Designing a minibinder for a Flavobacteriaceae lipocalin family protein

This site, on a lipocalin family protein from Flavobacteriaceae, poses a mixed chemical problem. Aromatic and aliphatic side chains lie close to loops bearing both positive and negative charges, so a binder has to cover oily surface without leaving polar groups buried and unpaired.

Target sequence: MKYYRIILLSFIVIFSSCSNKTENEESNSNLIGNWRFVSETYDGEVLESSECEGEQRISFKNDSTYISTWRPGIPNPPETPPCELEQFSGLFNNNEMKISFFLENDTDFTNPTQTVTILTLSESSLIYQTTRRRSFEDDESTISILTWTKIE

Starting design, an 84-residue minibinder: ELGFELNAEYFTPEEVAKFVKFYPGVRDAILKLLEKKYSAGEPSPEEIGESVDEAVEAFLEKYGPNAKADDLYVAQFLSKYLNL

Predicted structure:
Amino acid sequence: MKYYRIILLSFIVIFSSCSNKTENEESNSNLIGNWRFVSETYDGEVLESSECEGEQRISFKNDSTYISTWRPGIPNPPETPPCELEQFSGLFNNNEMKISFFLENDTDFTNPTQTVTILTLSESSLIYQTTRRRSFEDDESTISILTWTKIE
Amino acid sequence: ELGFELNAEYFTPEEVAKFVKFYPGVRDAILKLLEKKYSAGEPSPEEIGESVDEAVEAFLEKYGPNAKADDLYVAQFLSKYLNL
Repeated sequence: MKYYRIILLSFIVIFSSCSNKTENEESNSNLIGNWRFVSETYDGEVLESSECEGEQRISFKNDSTYISTWRPGIPNPPETPPCELEQFSGLFNNNEMKISFFLENDTDFTNPTQTVTILTLSESSLIYQTTRRRSFEDDESTISILTWTKIE
Repeated sequence: ELGFELNAEYFTPEEVAKFVKFYPGVRDAILKLLEKKYSAGEPSPEEIGESVDEAVEAFLEKYGPNAKADDLYVAQFLSKYLNL
């Protein structure tokens, strides 16, 4: 009787220590904040980037909204400051190692416009994978890996 | 002006359909939101689909072949063009 109670208590403590609480809390809280673009690797090749790519941002907020600032897709945008950047916003969710992006009016989170796979998420680093074409003229899509660093 | 007037000259319906096949998730999201917005059945589902194809043509005219092929850029433009 006594050894069974001691063993049971030890088992419960160990089981509780190994529970899933740590994974969920750290993953979601690390994503929240402001991120600066560092680089993109497309099909294993680091793409050349201008000074103005370094001004790109994405911010994930606690209310499941995001704001992104990107270089415009127009022909020949400025490569050095003053930069031309486009801002857009929407909704997101983060489930384990995936981030899904939604249009602002998709309040039911049912129709993602993009889903990316998180490769690294820490207090200072976000690396995720998606697929895309290099440009609209390319026939094939392949793996694109984006690297972001957290800013204050 | 330039994007809207020139898209019919540069892109056939077949070319637009080919582009749409590369962005199926974005197109489906836009269509579902438009169908919700126009629940009275006017415009019809076919007319909604034609409006999305026009928006894709306008996107291709504005950003061209050298623009980044990224789903967020496509989705943002289509949403604004269609007044979502």

Every structure and outcome here reflects a computed picture of the interface, with nothing measured in a laboratory. Each candidate is made from, and compared with, the working design, meaning the best one so far. Residues belong to the binder unless identified as the target's.

1. Q: F22 in helix 1 rests against target R133, while I48 in helix 3 has no steady target contact. F22→R with I48→V would impair recognition: true? A: Not true; predicted recognition stays about level, and neither edit is kept. R22 forms a salt bridge with target D139 and hydrogen bonds to the backbone of target F136 and D138. Repulsion from target R133, or a cost of V48, may offset these gains.

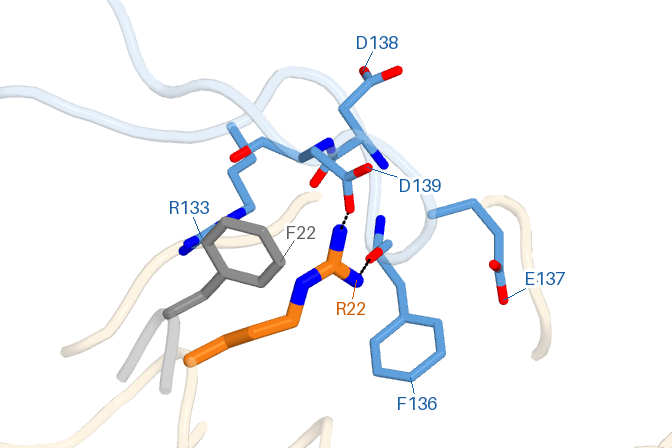
F22→R, with the old side chain gray, the new one orange, and target residues including R133, F136 and D139 blue. These views use one predicted model apiece and draw its polar contacts as dashes; the text counts only contacts that most of the models share.

2. Q: In the binder's strand, A67 touches target F136 and A69 touches target R133 and S135; Y73 in helix 4 meets target W70. Do A67→V, A69→T and Y73→Q strengthen the binder's hold? A: Yes, predicted binding strengthens, and all three enter the working design. V67 meets target G73, and T69 pairs backbone to backbone with target R133. Q73 lies against target W70 and P72 and hydrogen bonds to target R132 and the G73 backbone. Better polar pairing plausibly helps, though no edit can be credited alone.

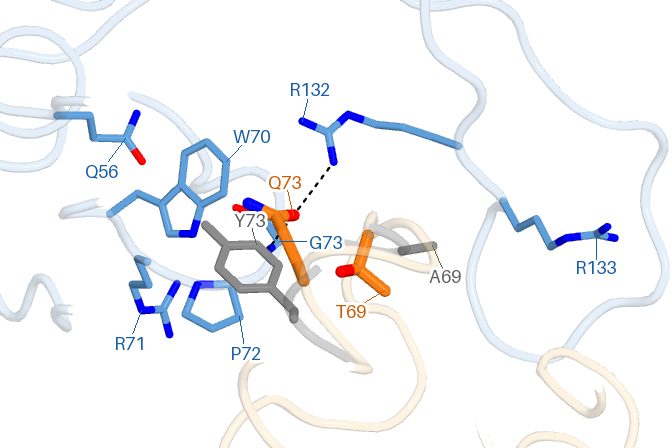
Y73→Q and A69→T beside target W70, P72, G73, R132 and R133.

3. Q: F19 in helix 1 leans on target F136, and D71 in helix 4 hydrogen bonds through its backbone to target Q114. What's the likely effect of F19→V with D71→K? A: A large predicted loss in binding, so both are dropped. The binder can no longer be placed reliably on the target. Removing an aromatic partner for target F136, reversing a charge, or both could be responsible.

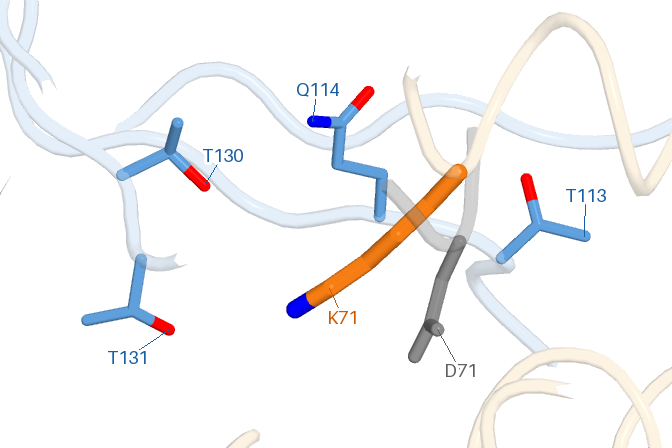
D71→K near target T113, Q114, T130 and T131.

4. Q: F22 now touches target E137, and F59 in helix 3 only grazes target P72. Do F22→E and F59→Q reduce affinity? A: Yes, predicted affinity falls sharply, and the pair is discarded. No dependable binding arrangement emerges. Glutamate may be repelled by the target's acidic E137, D138 and D139, while glutamine may weaken the binder's own hydrophobic packing.

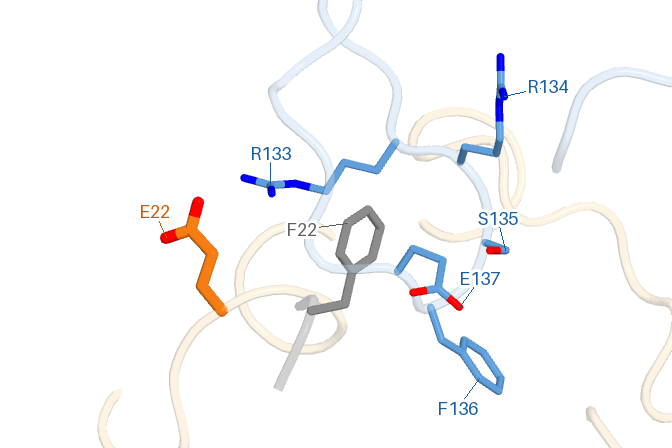
F22→E, overlaid on the earlier design's pose, near target R133, F136 and E137.

5. Q: L60 in helix 3 contacts target F136; in helix 4, A75 meets target T113 and F77 brushes target F88. Are L60→M, A75→W and F77→W likely to hurt the interaction? A: Yes, they are predicted to hurt it badly, and none is kept. The binder's position becomes uncertain. Two tryptophans may be too bulky for helix 4 to settle against the target, although the methionine could also contribute.

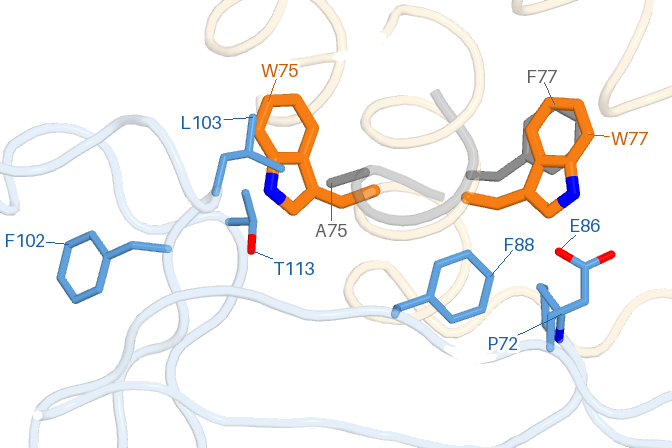
A75→W and F77→W, overlaid on the earlier design's pose, near target F88, L103 and T113.

6. Q: L33 in helix 2 nestles against target L103, N105 and D106. What's L33→K likely to do to binding? A: It is predicted to diminish it greatly, so leucine stays. This edit alone leaves the model without a convincing complex. Lysine probably pays a heavy price for bringing its charge out of water and against target L103, even with an aspartate nearby.

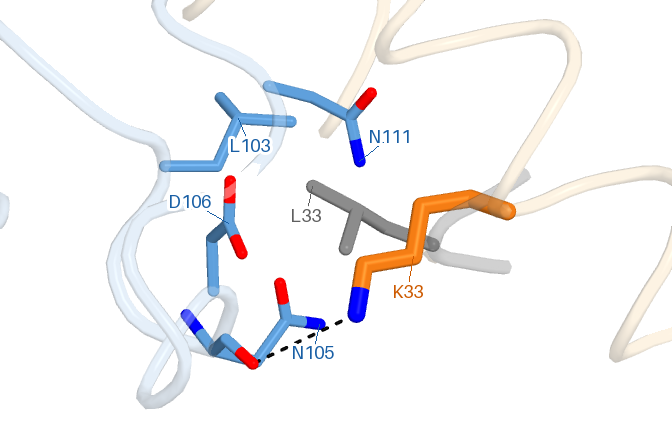
L33→K beside target L103, N105, D106 and N111.

7. Q: T69 shares a backbone hydrogen bond with target R133. T69→Q would impair recognition: true? A: True, predicted recognition is impaired, and threonine stays. Q69 makes no lasting contact, and its neighbours K68 and D70 lose their packing against target Y42 and Q114, respectively. Threonine branches close to the backbone and favors an extended strand, which may explain why it supports a pairing seen with neither alanine nor glutamine.

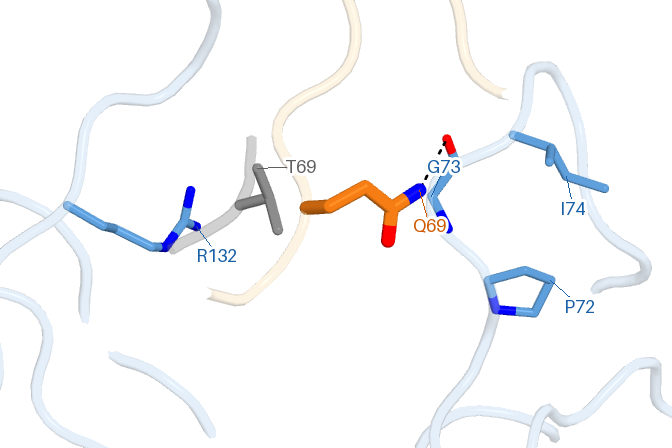
T69→Q near target P72, G73, I74 and R132.

8. Q: F22 still rests on target E137. Does F22→R by itself strengthen the binder's hold? A: Yes, modelled binding strengthens, and R22 joins the working design. It forms a salt bridge with target D139, hydrogen bonds to the backbone of target F136 and D138, and bonds through its own backbone to target R133 despite their like charges. Arginine's long reach and several donors seem suited to this acidic loop. In candidate 1, I48→V or the absence of candidate 2's edits may have hidden the benefit.

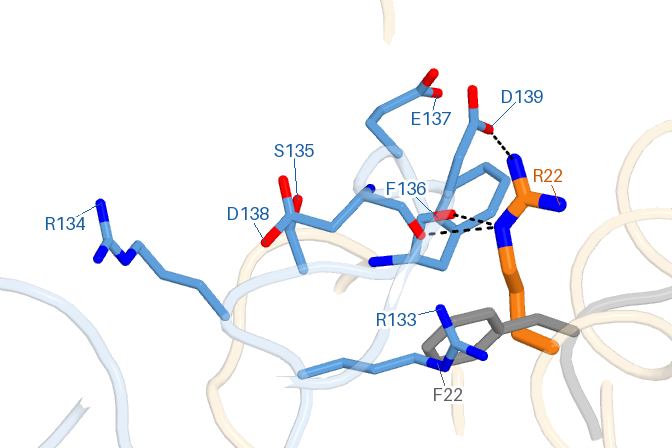
F22→R alongside target residues R133 through D139.

9. Q: V20 in helix 1 and V56 in helix 3 have no steady target contact, while S79 in helix 4 touches target L103. What's the likely effect of V20→L, V56→G and S79→A? A: A predicted gain in binding, and all three are carried forward. A79 still meets target L103, and the backbone of P65 gains a hydrogen bond to target S135. Alanine may suit a leucine neighbour and a helix better than serine does, but the other edits could act through the binder's shape.

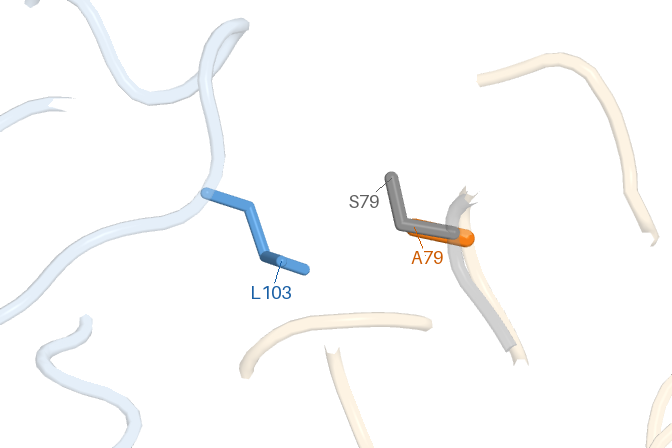
S79→A next to target L103.

10. Q: K32 in helix 2 touches target N111. V67 lies along target G73, I74 and P75 and pairs with the target S135 backbone, while L72 in helix 4 meets target W70, F101 and Q114. Do K32→A, V67→A and L72→M reduce affinity? A: No, predicted affinity is about unchanged, and the working design stands. M72 preserves leucine's contacts, A32 only skims target N111, and A67 retains target G73. Methionine appears to be an adequate hydrophobic substitute, and the trimmed contacts seem dispensable in this combination.

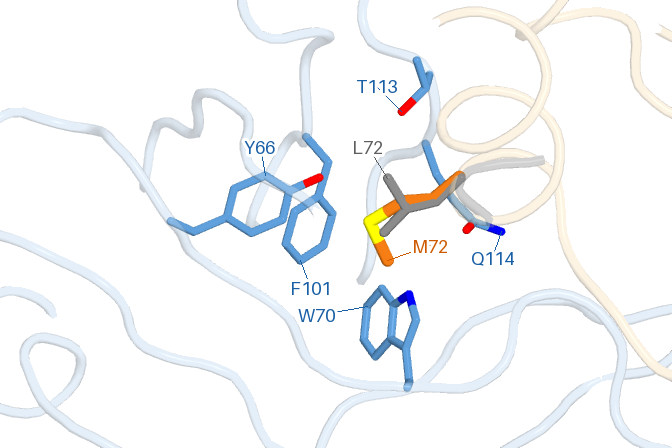
L72→M among target Y66, W70, F101, T113 and Q114.

11. Q: G25 in helix 2 scarcely reaches target P112 and T113. Is G25→N likely to hurt the interaction? A: No, the computed interaction stays much the same, and the edit is not adopted here. N25 settles against target T113, while V67 loses touch with target P75. These and other small shifts may cancel out.

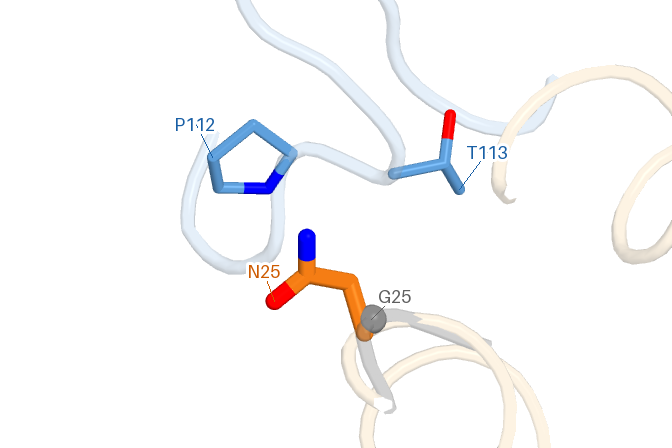
G25→N beside target P112 and T113.

12. Q: G25 remains at the fringe of target P112 and T113, and L78 in helix 4 has no regular target contact. What are G25→N and L78→M together likely to do to binding? A: They are predicted to enhance it, and both are kept. N25 now hydrogen bonds to the target T113 backbone, and the backbone of D71 bonds to target Q114. Comparison with candidate 11 points to M78, at least alongside N25. It makes no steady target contact, so it may work by adjusting how the helices sit.

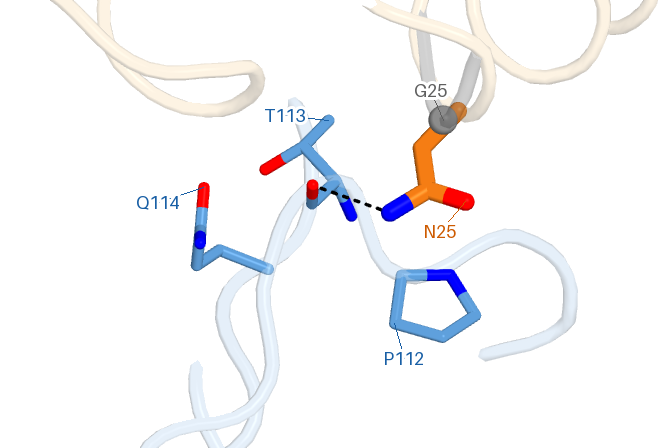
G25→N with target P112, T113 and Q114.

13. Q: V67 lines target G73 to P75 and pairs with the target R134 backbone; loop residue D70 forms a salt bridge with target R132. Q76 in helix 4 hydrogen bonds to target Y66, S68 and W70. V67→Y, D70→Q and Q76→M would impair recognition: true? A: True, predicted recognition is severely impaired, and all are rejected. Y67 loses the backbone pairing, Q70 trades the salt bridge for a hydrogen bond to target Q114, and M76 merely touches target F88 and S89. Methionine cannot replace the amide's hydrogen bonds, but any of these losses could matter.

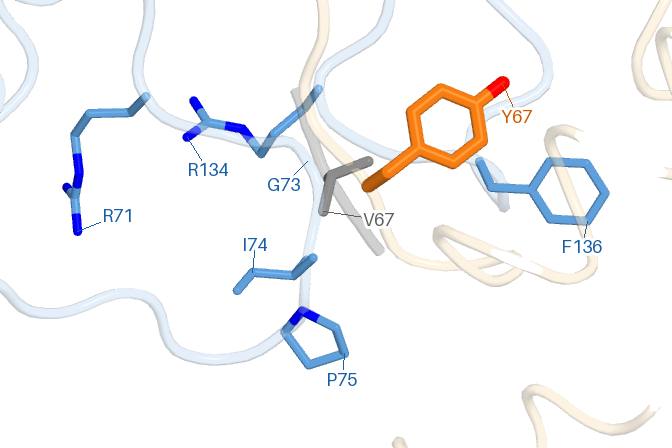
V67→Y near target G73, I74, P75, R134 and F136.

14. Q: Loop residues F11 and N83 have no stable contact with the target. Do F11→Y and N83→G strengthen the binder's hold? A: No, predicted binding stays roughly where it was, and neither is retained. P65 gains a backbone pairing with target F136, but both edited positions remain off the interface, which probably explains their tolerance.

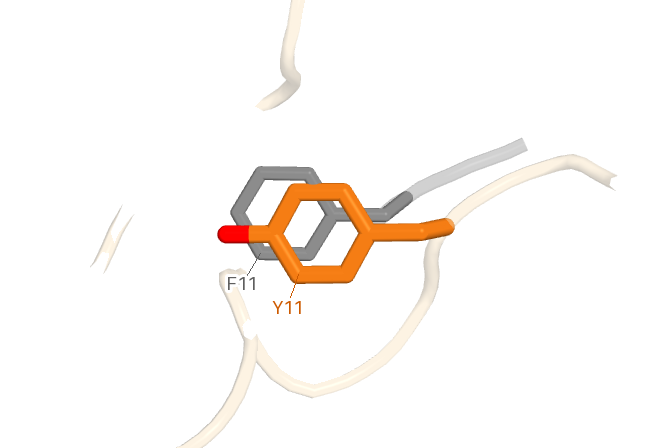
F11→Y, with no target residue close enough to be drawn.

15. Q: Loop residues E5 and S44 lack steady target contacts, and I30 in helix 2 lightly brushes target L103. What's the likely effect of E5→K, I30→V and S44→P? A: A large predicted loss in binding, so none is kept. The edited positions touch the target as little as before, although F59 leaves target P72 and K68 stops packing against target E40. The contacts do not readily explain so large a drop; a disturbance of the binder's fold is one possibility.

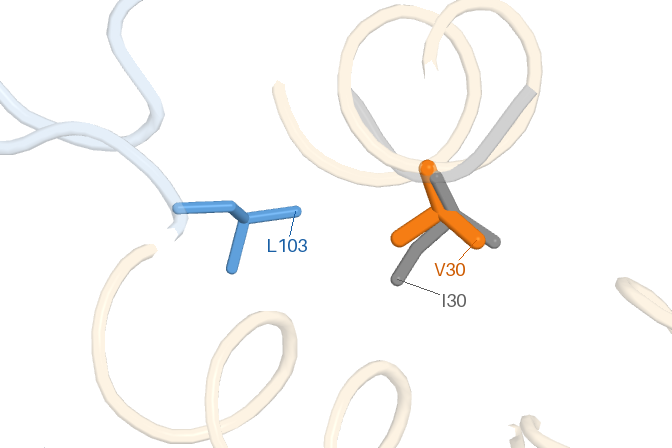
I30→V near target L103.

16. Q: Loop residue N66 hydrogen bonds to target S135, and Q76 to target Y66, S68 and W70. K80 in helix 4 bonds to the target Q87 backbone and lies against target F88. Do N66→Y, Q76→W and K80→S reduce affinity? A: Yes, expected affinity drops steeply, and the edits are discarded. The modelled placement is too uncertain to assign contacts. Tryptophan may crowd the space glutamine fits, serine may fall short of lysine's partners, and tyrosine may disrupt the loop contact.

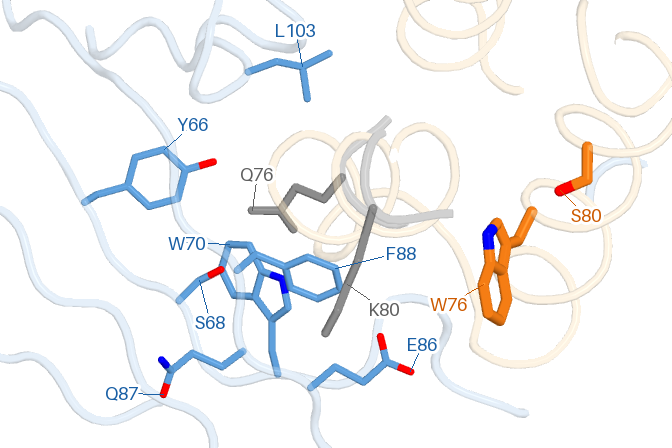
Q76→W and K80→S, overlaid on the earlier design's pose, near target Y66, S68, W70, Q87 and F88.

17. Q: L33 sits against target L103, N105 and D106, F59 rests on target P72, and Q76 bonds to target Y66, S68 and W70. What are L33→F, F59→I and Q76→H likely to do to binding? A: They are predicted to diminish it greatly, and the working design is unchanged. F33 keeps target L103 and N105, I59 loses steady contact, and H76 only lies against target F88. Losing glutamine's hydrogen bonds is a plausible cause, though position 76 is never edited alone.

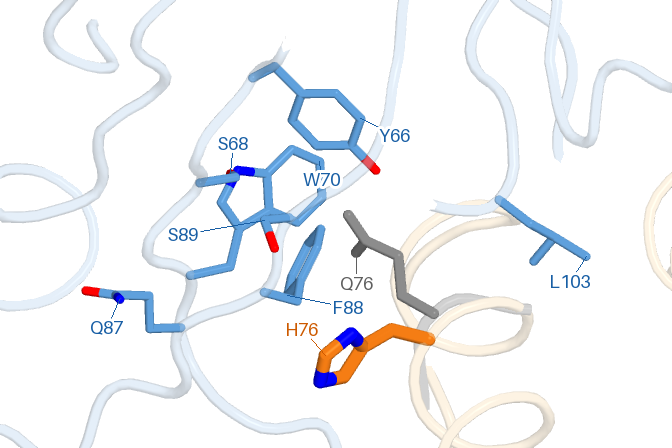
Q76→H among target Y66, S68, W70 and F88.

The best design overall is candidate 12, which has a confidently modelled interface and is predicted to bind far better than the start. It carries V20→L, F22→R, G25→N, V56→G, A67→V, A69→T, Y73→Q, L78→M and S79→A.

Final sequence: ELGFELNAEYFTPEEVAKFLKRYPNVRDAILKLLEKKYSAGEPSPEEIGESVDEAGEAFLEKYGPNVKTDDLQVAQFMAKYLNL

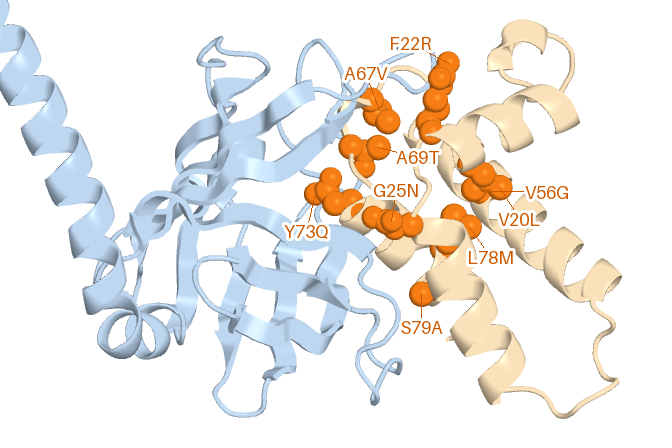
The whole final complex, with the target pale blue, the binder pale orange, and side chains that differ from the start as orange spheres.

Against the target's strands, the predictions favor a helix 4 that mixes hydrophobic packing with amide hydrogen bonds. Leucine or methionine at 72 covers target W70 and F101, Q73 reaches target R132, and Q76 bonds to target Y66, S68 and W70. The favored design has small alanines at 75 and 79, and lysine at 80 beside target F88. In helix 2, L33 covers target L103, and N25 helps at target T113 when accompanied by M78.

Along the target's loops, the predictions favor arginine at 22 facing target D139 and threonine at 69 for backbone pairing with target R133. D70 complements target R132, while hydrophobic F19 and L60 meet target F136.

The clearest things to avoid, each predicted to weaken binding by itself, are lysine at 33 and glutamine at 69. Combined edits also argue, less directly, against an acid at 22, tryptophans at 75 and 77, and replacing Q76. Positions with little or no target contact deserve care too, since edits there accompany both predicted gains and a large predicted loss.